Q: A tryptophan sits in a loop at the heart of this site, on a bacterial DUF1214 domain-containing protein. The binder is an antibody Fv.

The target sequence is: MYIARDKNNDLYLFADLPTRGRDCWWSQSGVDGTYLRLDKSLYPALTWDSEPMRVSLVVASGDES

The starting Fv is: VH: EVQLVESGGGLMRPGGSLKLSCAASGFTFSKHNMSWVRQTPEKRLEWVAYINKKGNKIYYADTEKGRFTISRDNAKNTLYLQLSSLKIEDTAMYYCVRDQDGGDGKGYWGQGTSVTVSS VL: DIKMTQSPSSMYASLGERVTFTCKASQDVLNSVSWFQQRPGKSPKTLIYRVRFLADGVPSRFSGSGSGQDYSLTISSLEYEDMGVYFCLQRGILSATFGGGTKLELK

The two are predicted to dock like this:
Amino acid sequence: MYIARDKNNDLYLFADLPTRGRDCWWSQSGVDGTYLRLDKSLYPALTWDSEPMRVSLVVASGDES
Amino acid sequence: EVQLVESGGGLMRPGGSLKLSCAASGFTFSKHNMSWVRQTPEKRLEWVAYINKKGNKIYYADTEKGRFTISRDNAKNTLYLQLSSLKIEDTAMYYCVRDQDGGDGKGYWGQGTSVTVSS
Amino acid sequence: DIKMTQSPSSMYASLGERVTFTCKASQDVLNSVSWFQQRPGKSPKTLIYRVRFLADGVPSRFSGSGSGQDYSLTISSLEYEDMGVYFCLQRGILSATFGGGTKLELK
């Protein structure tokens, strides 16, 4: 999975490596909803000029605080 | 200049078949995802089908229920839509659309080809 | 299926007026909203994609906003050339779905 930031600072999680457009990142899968919107305050070092960052899901501890 | 020219529309009876074509020019066709969109006589817009640039991801609207087939020939810069088992409700202007999820942030629409299905 | 509801089906406005079109999704569409303008006798034209990005050649008097289920298109100062029908589209969740359109007419 990949995270990428649009030019307007919106942040998205993609199932596959996204394609850089003029001002936003595009899912390769099209119409079936292969990305999720993340809180744009996450990952502030990842900018529009950054390449997509590869990420993995991990299960959080239920007793973590 | 980006141009999309649809052809192959016509007057059909219910149950007939028709193949629509879209000739593309002014851009590298093989680098762009494509769609068919139709506009009914009531002026409603309905997405019909999508095909990615490689031709290995294809999606159809549920309303066509397996009656339509989208394809592309990247060597001929041509997009196709095979319409089968036509119904009166398939009457529409059919637009060829260069999809904006191909990386340049732009979508272009052709001028359309008319399909009329009547008894 | 995701429904995109545009209401009203038509509206009247005067030149120079601020005009706002609304589009409501039946569920969260993850900012997958685009706006299109169709002038009389013409093919639709993309105005806005991904809620708020202007397509090339679209005047800056057009803007988009919204999130979740509620999206809008605004013309800050109406010009004569803005007459036509405005459609929203959601894309990338289950399938692509257009709103029913809103016709904009001069008072």

How do they meet?

A: That tryptophan, Trp26, lies against H:Gln100, H:Asp101 and L:Tyr49. H: and L: mark the heavy and light chains, target residues have no prefix, and numbering is sequential along each chain. All structures and outcomes here are a model's predictions, plausible but not confirmed by measurement. Each trial modifies the template, the best design so far.

Q: Trial 1 is L:Asn31Tyr/L:Ser32Ala/L:Tyr49Arg/L:Leu94Arg. What do the original residues do?

A: L:Asn31 hydrogen-bonds to Tyr12, while framework residue L:Tyr49 bonds to Arg22 and Asp23 and rests against Asp23, Cys24 and Trp26. L:Ser32 grazes Tyr35, and L:Leu94 grazes Val31 and Asp32. The set is predicted to diminish binding. No reliable pose emerges, so the cause is uncertain, though losing those hydrogen bonds may matter.

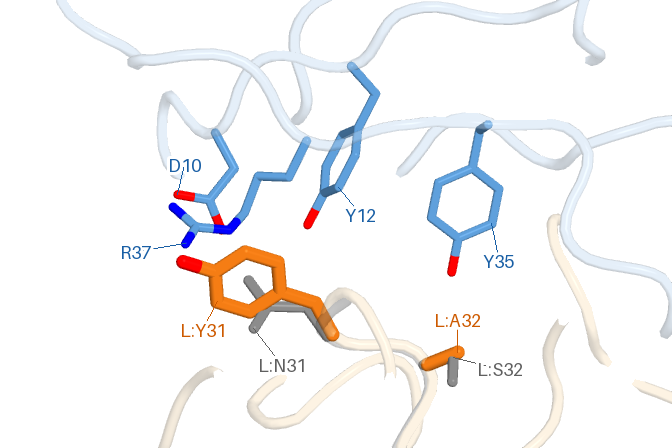
L:Asn31Tyr/L:Ser32Ala is overlaid on the earlier pose, with old side chains gray, new ones orange, and target Asp10, Tyr12, Tyr35 and Arg37 blue. Here and below, any dashes link polar atoms that lie close in one sampled model; the discussion ignores those that don't recur across predictions.

Q: What about trial 2, L:Leu30Asn/L:Ala96Phe?

A: L:Leu30 in CDR-L1 leans on Leu36, and L:Ala96 in CDR-L3 hardly reaches Val31. This pair is predicted to boost binding greatly and becomes the template. L:Asn30 contacts both Leu36 and Arg37 and hydrogen-bonds to the Arg37 backbone, L:Phe96 packs against Val31, and the H:Gly103 backbone gains a bond to Trp26. The polar amide and the larger nonpolar ring may both contribute.

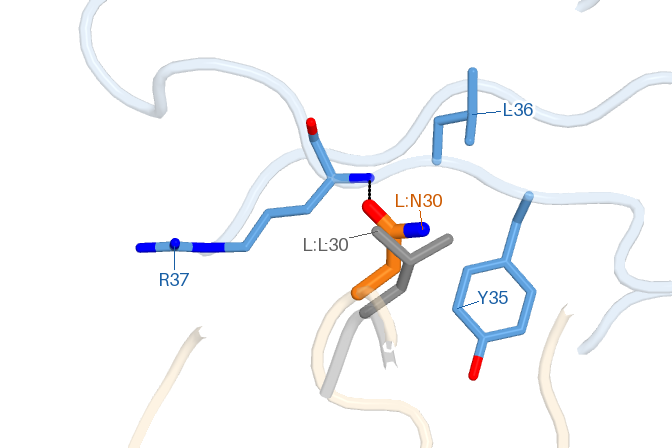
L:Leu30Asn is shown beside target Tyr35, Leu36 and Arg37.

Q: Trial 3 is H:Gly102Pro, in CDR-H3. What happens?

A: The glycine has no lasting target contact. Predicted binding is about the same, so the template stays. Proline lies against Trp26 and makes a backbone-to-backbone bond with Arg22, but H:Asp101 and H:Gly103 lose their hold on Trp26. The gains and losses probably cancel.

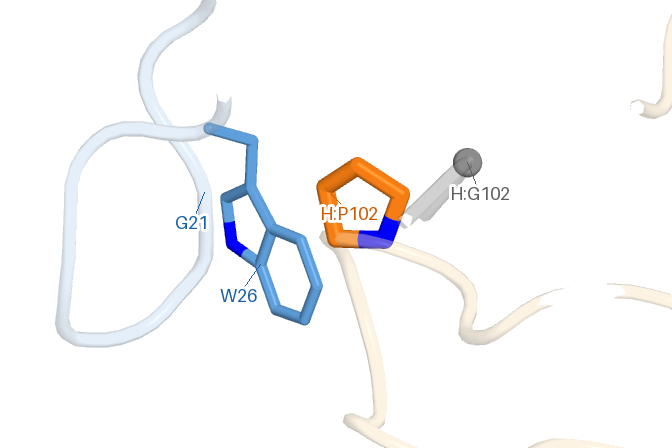
H:Gly102Pro appears near target Gly21 and Trp26, with the old binder overlaid on the new pose.

Q: And trial 4, H:Asp99Leu, in the same loop?

A: This aspartate also lacks a stable target partner. The replacement leaves predicted binding essentially unchanged and is not kept. Leucine finds no partner either, which may explain the indifference. Elsewhere, L:Tyr49 gains packing against Asp23 and H:Gly103 loses its Trp26 bond.

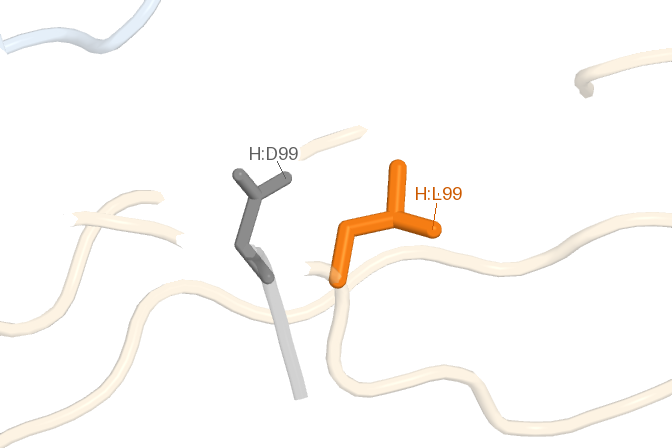
H:Asp99Leu is shown with no target residue near enough to draw.

Q: How does trial 5, L:Tyr49Asn/L:Ala55Val/L:Asp56Ser/L:Ser95Tyr, fare?

A: L:Tyr49 bonds to Arg22 and Asp23 and contacts Cys24 and Trp26, while L:Asp56 in CDR-L2 forms a salt bridge with Arg22. L:Ala55 brushes Arg22, and L:Ser95 brushes Val31. Together the replacements are predicted to diminish binding sharply. There is no trustworthy pose, but removing both an aromatic ring and a complementary charge plausibly loosens the grip on this loop.

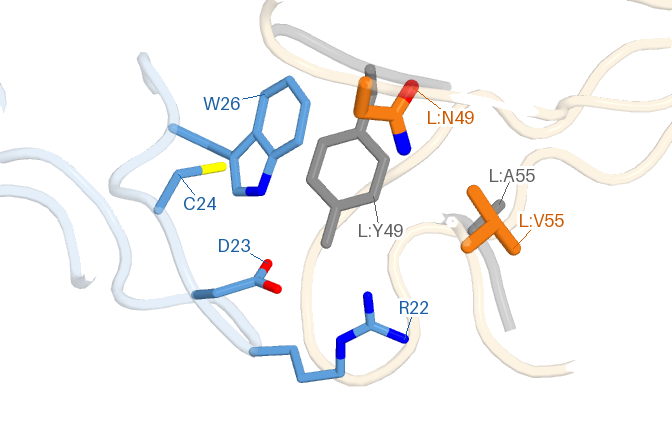
L:Tyr49Asn/L:Ala55Val is overlaid on the earlier pose beside target Arg22, Asp23, Cys24 and Trp26.

Q: What does H:Tyr50Arg do in trial 6?

A: In the template, this CDR-H2 tyrosine rests on Val31. Predicted binding hardly moves, and tyrosine stays. Arginine keeps that contact and adds a hydrogen bond to the Val31 backbone, perhaps offset by L:Phe96 leaving Val31 and H:Gly103 losing its Trp26 bond.

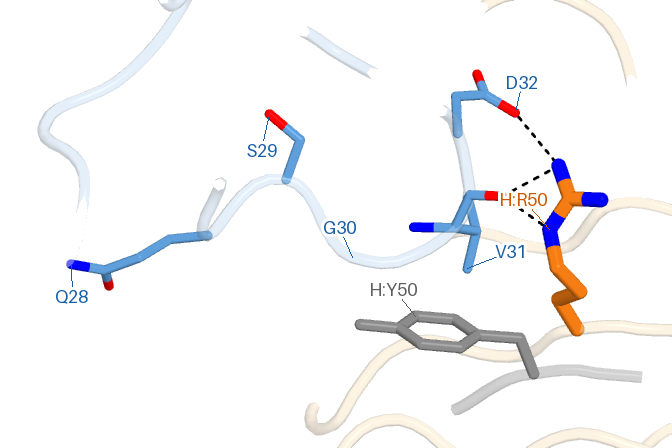
H:Tyr50Arg is shown with the target stretch from Gln28 to Asp32.

Q: Trial 7 introduces two acids, L:Asn30Asp/L:Ser95Asp. What follows?

A: L:Asn30 holds Leu36 and Arg37, whereas L:Ser95 only skims Val31. The pair is predicted to diminish binding severely. L:Asp30 retains the Leu36 contact and the backbone bond but stops packing on Arg37, and L:Asp95 makes no steady contact. The cost of drawing charged groups away from water could contribute, though the modest contact changes do not explain so large a drop.

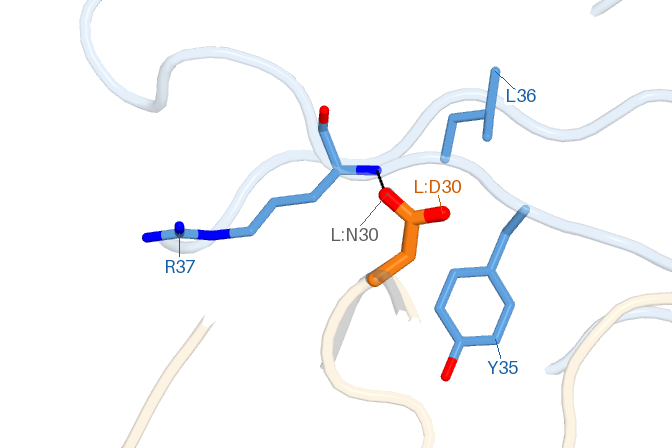
L:Asn30Asp appears next to target Tyr35, Leu36 and Arg37.

Q: What about trial 8, H:Asn33Gln/L:Asn31Trp/L:Leu54Tyr/L:Ile93Thr?

A: L:Asn31 bonds to and lies against Tyr12, and the L:Leu54 backbone bonds to Arg22. H:Asn33 just reaches Gln28, as L:Ile93 does Val31 and Gly33. This combination is predicted to diminish binding greatly, and it yields no dependable pose. As in trial 1, a bulky ring replaces L:Asn31, which suggests limited room there, although neither trial isolates that replacement.

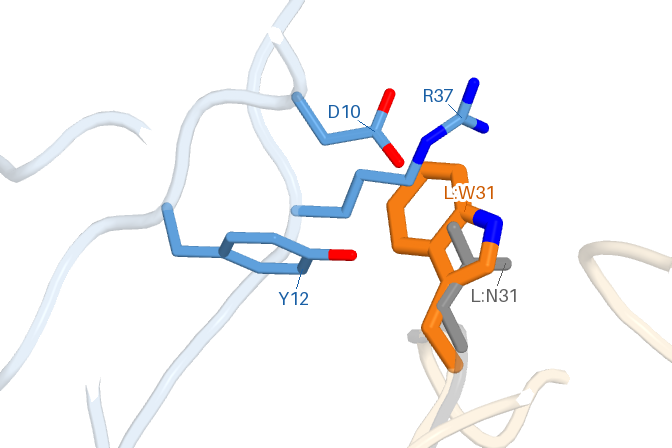
L:Asn31Trp is overlaid on the earlier pose near target Asp10, Tyr12 and Arg37.

Q: Trial 9 is L:Arg52Ser. Where does that sit?

A: It is in CDR-L2, where the arginine grazes Asn8. Serine is predicted to boost binding and joins the template. It too only grazes Asn8, so the contacts do not explain the gain. Shedding a long, charged side chain that does little at the interface may help.

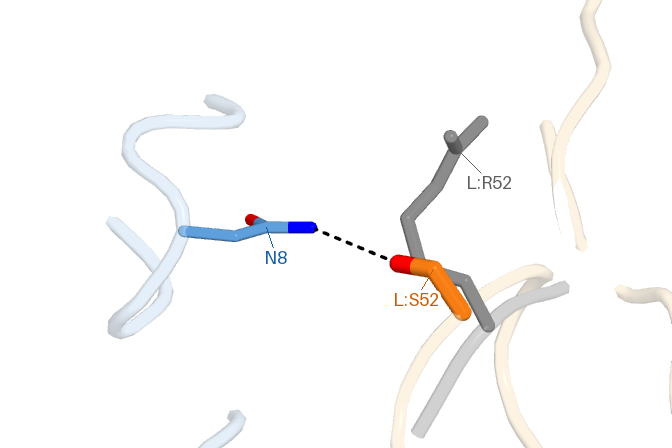
L:Arg52Ser is shown beside target Asn8.

Q: How about H:Tyr50Ala/L:Leu94Met in trial 10?

A: H:Tyr50 sits against Val31, and L:Leu94 now against Asp32. No real change in binding is predicted, and neither replacement is kept. Alanine still contacts Val31, while methionine has no steady partner. Taken with trial 6, this suggests that the H:Tyr50 ring is dispensable.

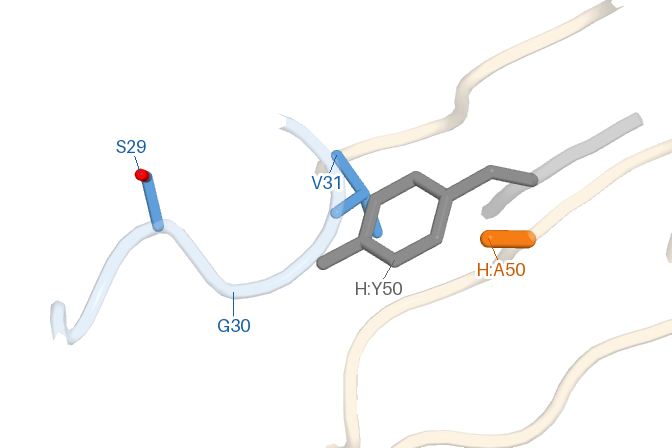
H:Tyr50Ala appears with target Ser29, Gly30 and Val31.

Q: What comes of trial 11, L:Asn30Glu/L:Asp56Trp?

A: L:Asn30 engages Leu36 and Arg37, and L:Asp56 pairs with the charge of Arg22. Replacing both is predicted to diminish binding. Glutamate, like aspartate earlier, keeps Leu36 and the backbone bond but loses the packing on Arg37. Tryptophan scarcely meets Arg22 and cannot form the salt bridge. Either loss could be responsible.

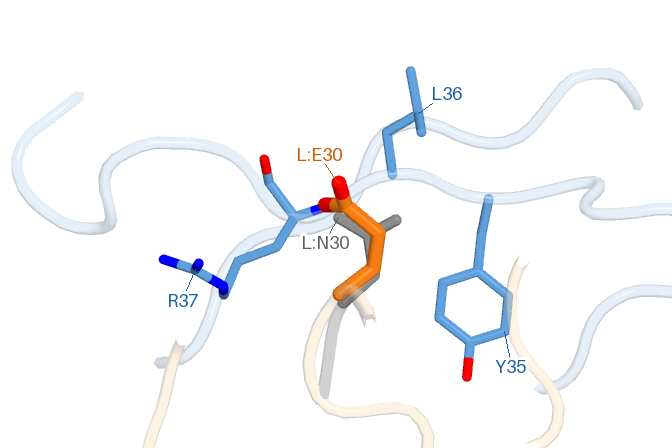
L:Asn30Glu is shown by target Tyr35, Leu36 and Arg37.

Q: Trial 12 is H:Asp101Tyr/L:Ser32Gly/L:Gly92Tyr/L:Ile93Lys. What do those positions touch?

A: In this template, H:Asp101 brushes Trp26 and Gly30, L:Ser32 brushes Tyr35, and L:Gly92 skims Val31 and Gly33. L:Ile93 has no stable contact. The set is predicted to boost binding and becomes the template.

H:Tyr101 packs against Trp26 and Gly30 and hydrogen-bonds to the side chain and backbone of Ser27. L:Tyr92 lies on Tyr35, bonds to its backbone, and makes a backbone-to-backbone bond with Asp32. L:Gly32 and L:Lys93 touch the target only lightly. H:Asp104 gains a hold on Gly21 and Arg22, while H:Tyr50 stops packing on Val31 and L:Arg50 on Tyr12. The two tyrosines, offering both broad surfaces and hydrogen bonds, are plausible contributors, but neither is tested alone.

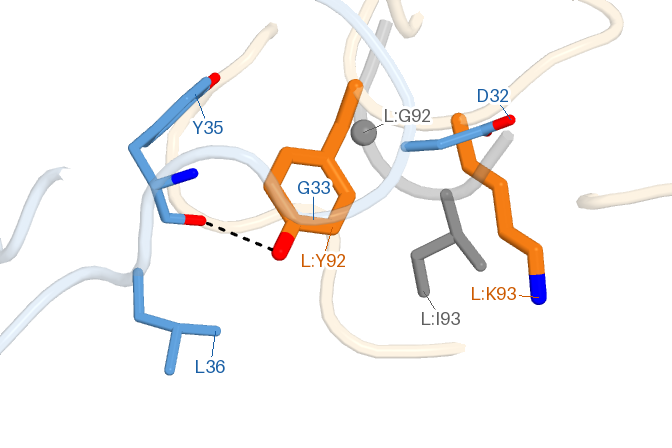
L:Gly92Tyr/L:Ile93Lys appears with target Asp32, Gly33, Tyr35 and Leu36.

Q: And trial 13, H:Tyr59Trp/H:Tyr101Leu/L:Asp28Tyr/L:Leu94Asn?

A: H:Tyr59 and L:Leu94 both rest on Val31, H:Tyr101 holds Trp26, Ser27 and Gly30, and L:Asp28 grazes Arg37. These replacements are predicted to diminish binding steeply. Without a credible pose the reason is tentative, but leucine lacks tyrosine's hydrogen-bonding hydroxyl, and the nonpolar cover over Val31 is probably disturbed.

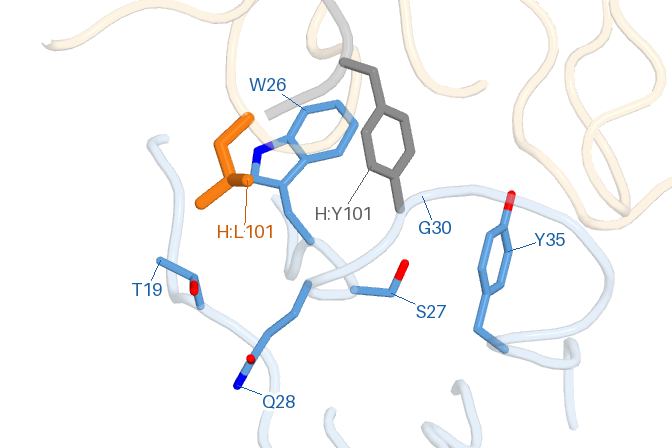
H:Tyr101Leu is overlaid on the earlier pose near target residues including Trp26, Ser27 and Gly30.

Q: What happens with H:Gly105Arg/L:Phe53Met in trial 14?

A: H:Gly105 in CDR-H3 just reaches Arg22, and L:Phe53 in CDR-L2 spans Asn8, Asp23 and Cys24. The pair is predicted to diminish binding strongly. H:Arg105 presses against Arg22, bringing positive charges together, and H:Asp104 loses its hold on Gly21 and Arg22. Methionine keeps Asn8 and Asp23 but misses Cys24. Repulsion and poorer packing may both play a part.

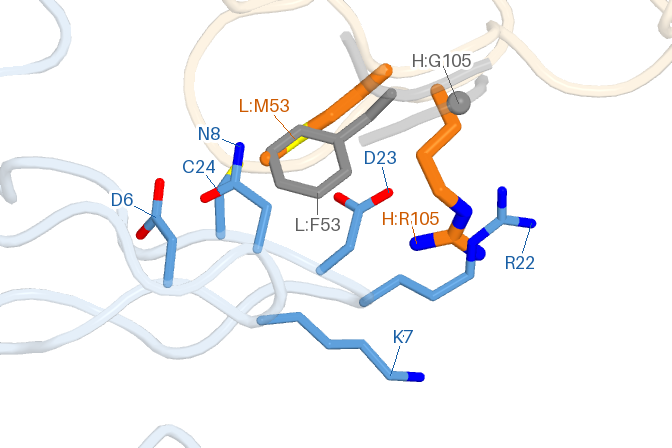
H:Gly105Arg/L:Phe53Met is shown with target residues including Asn8, Arg22, Asp23 and Cys24.

Q: Trial 15 is H:Gly103Glu/H:Gly105Pro. How does it fare?

A: These glycines lightly touch Trp26 and Arg22, respectively. Exchanging them is predicted to diminish binding. Proline packs against Arg22 and glutamate skims Gly21 and Arg22, but H:Tyr101 loses its bond to the Ser27 side chain, and H:Asp104 loses its Gly21 contact and its bond to the Arg22 backbone. The glycines may allow a loop shape that positions those neighbours.

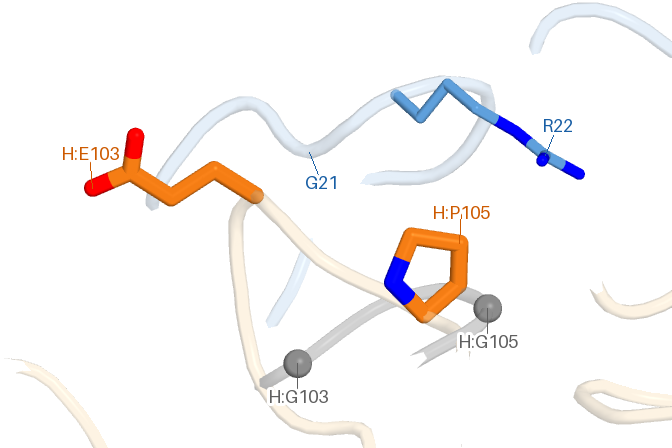
H:Gly103Glu/H:Gly105Pro appears beside target Gly21 and Arg22.

Q: Which design is best overall?

A: The template from trial 12, carrying H:Asp101Tyr/L:Leu30Asn/L:Ser32Gly/L:Arg52Ser/L:Gly92Tyr/L:Ile93Lys/L:Ala96Phe. Together these are predicted to boost binding greatly over the start, with a confidently modelled interface.

Its sequence is: VH: EVQLVESGGGLMRPGGSLKLSCAASGFTFSKHNMSWVRQTPEKRLEWVAYINKKGNKIYYADTEKGRFTISRDNAKNTLYLQLSSLKIEDTAMYYCVRDQYGGDGKGYWGQGTSVTVSS VL: DIKMTQSPSSMYASLGERVTFTCKASQDVNNGVSWFQQRPGKSPKTLIYRVSFLADGVPSRFSGSGSGQDYSLTISSLEYEDMGVYFCLQRYKLSFTFGGGTKLELK

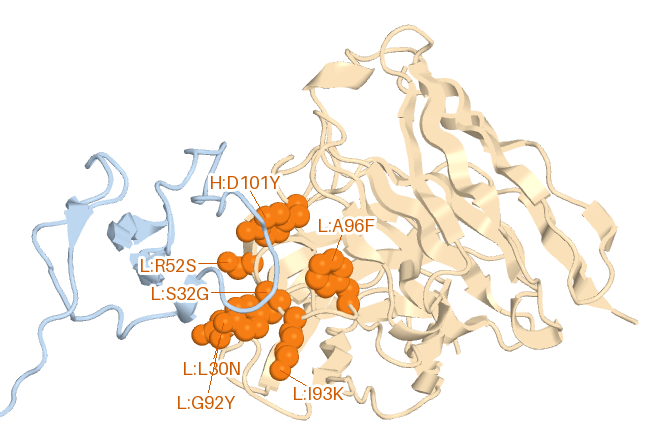
The whole final complex shows the target in pale blue and the binder in pale orange, with side chains that differ from the start as orange spheres.

Q: So what does this target want from a binder?

A: The predictions favor aromatic rings along the loop from Arg22 to Ser27, supplied by L:Tyr49, L:Phe53 and H:Tyr101, and another, L:Tyr92, against Tyr35. Val31 takes nonpolar cover from H:Tyr59, L:Leu94 and L:Phe96. Charges are matched, with L:Asp56 and H:Asp104 at Arg22 and L:Arg50 at Asp6. Small, neutral polar side chains suit the rest: L:Asn30 at Arg37, L:Asn31 at Asp10 and Tyr12, and L:Ser52, which bonds to Asn8 in the final model.

The cautions come from combined replacements and so are less certain. The predictions favor avoiding acids in place of L:Asn30, bulky rings in place of L:Asn31, and positive charge beside Arg22, while preserving the contacting aromatics and the glycines that flank H:Asp104.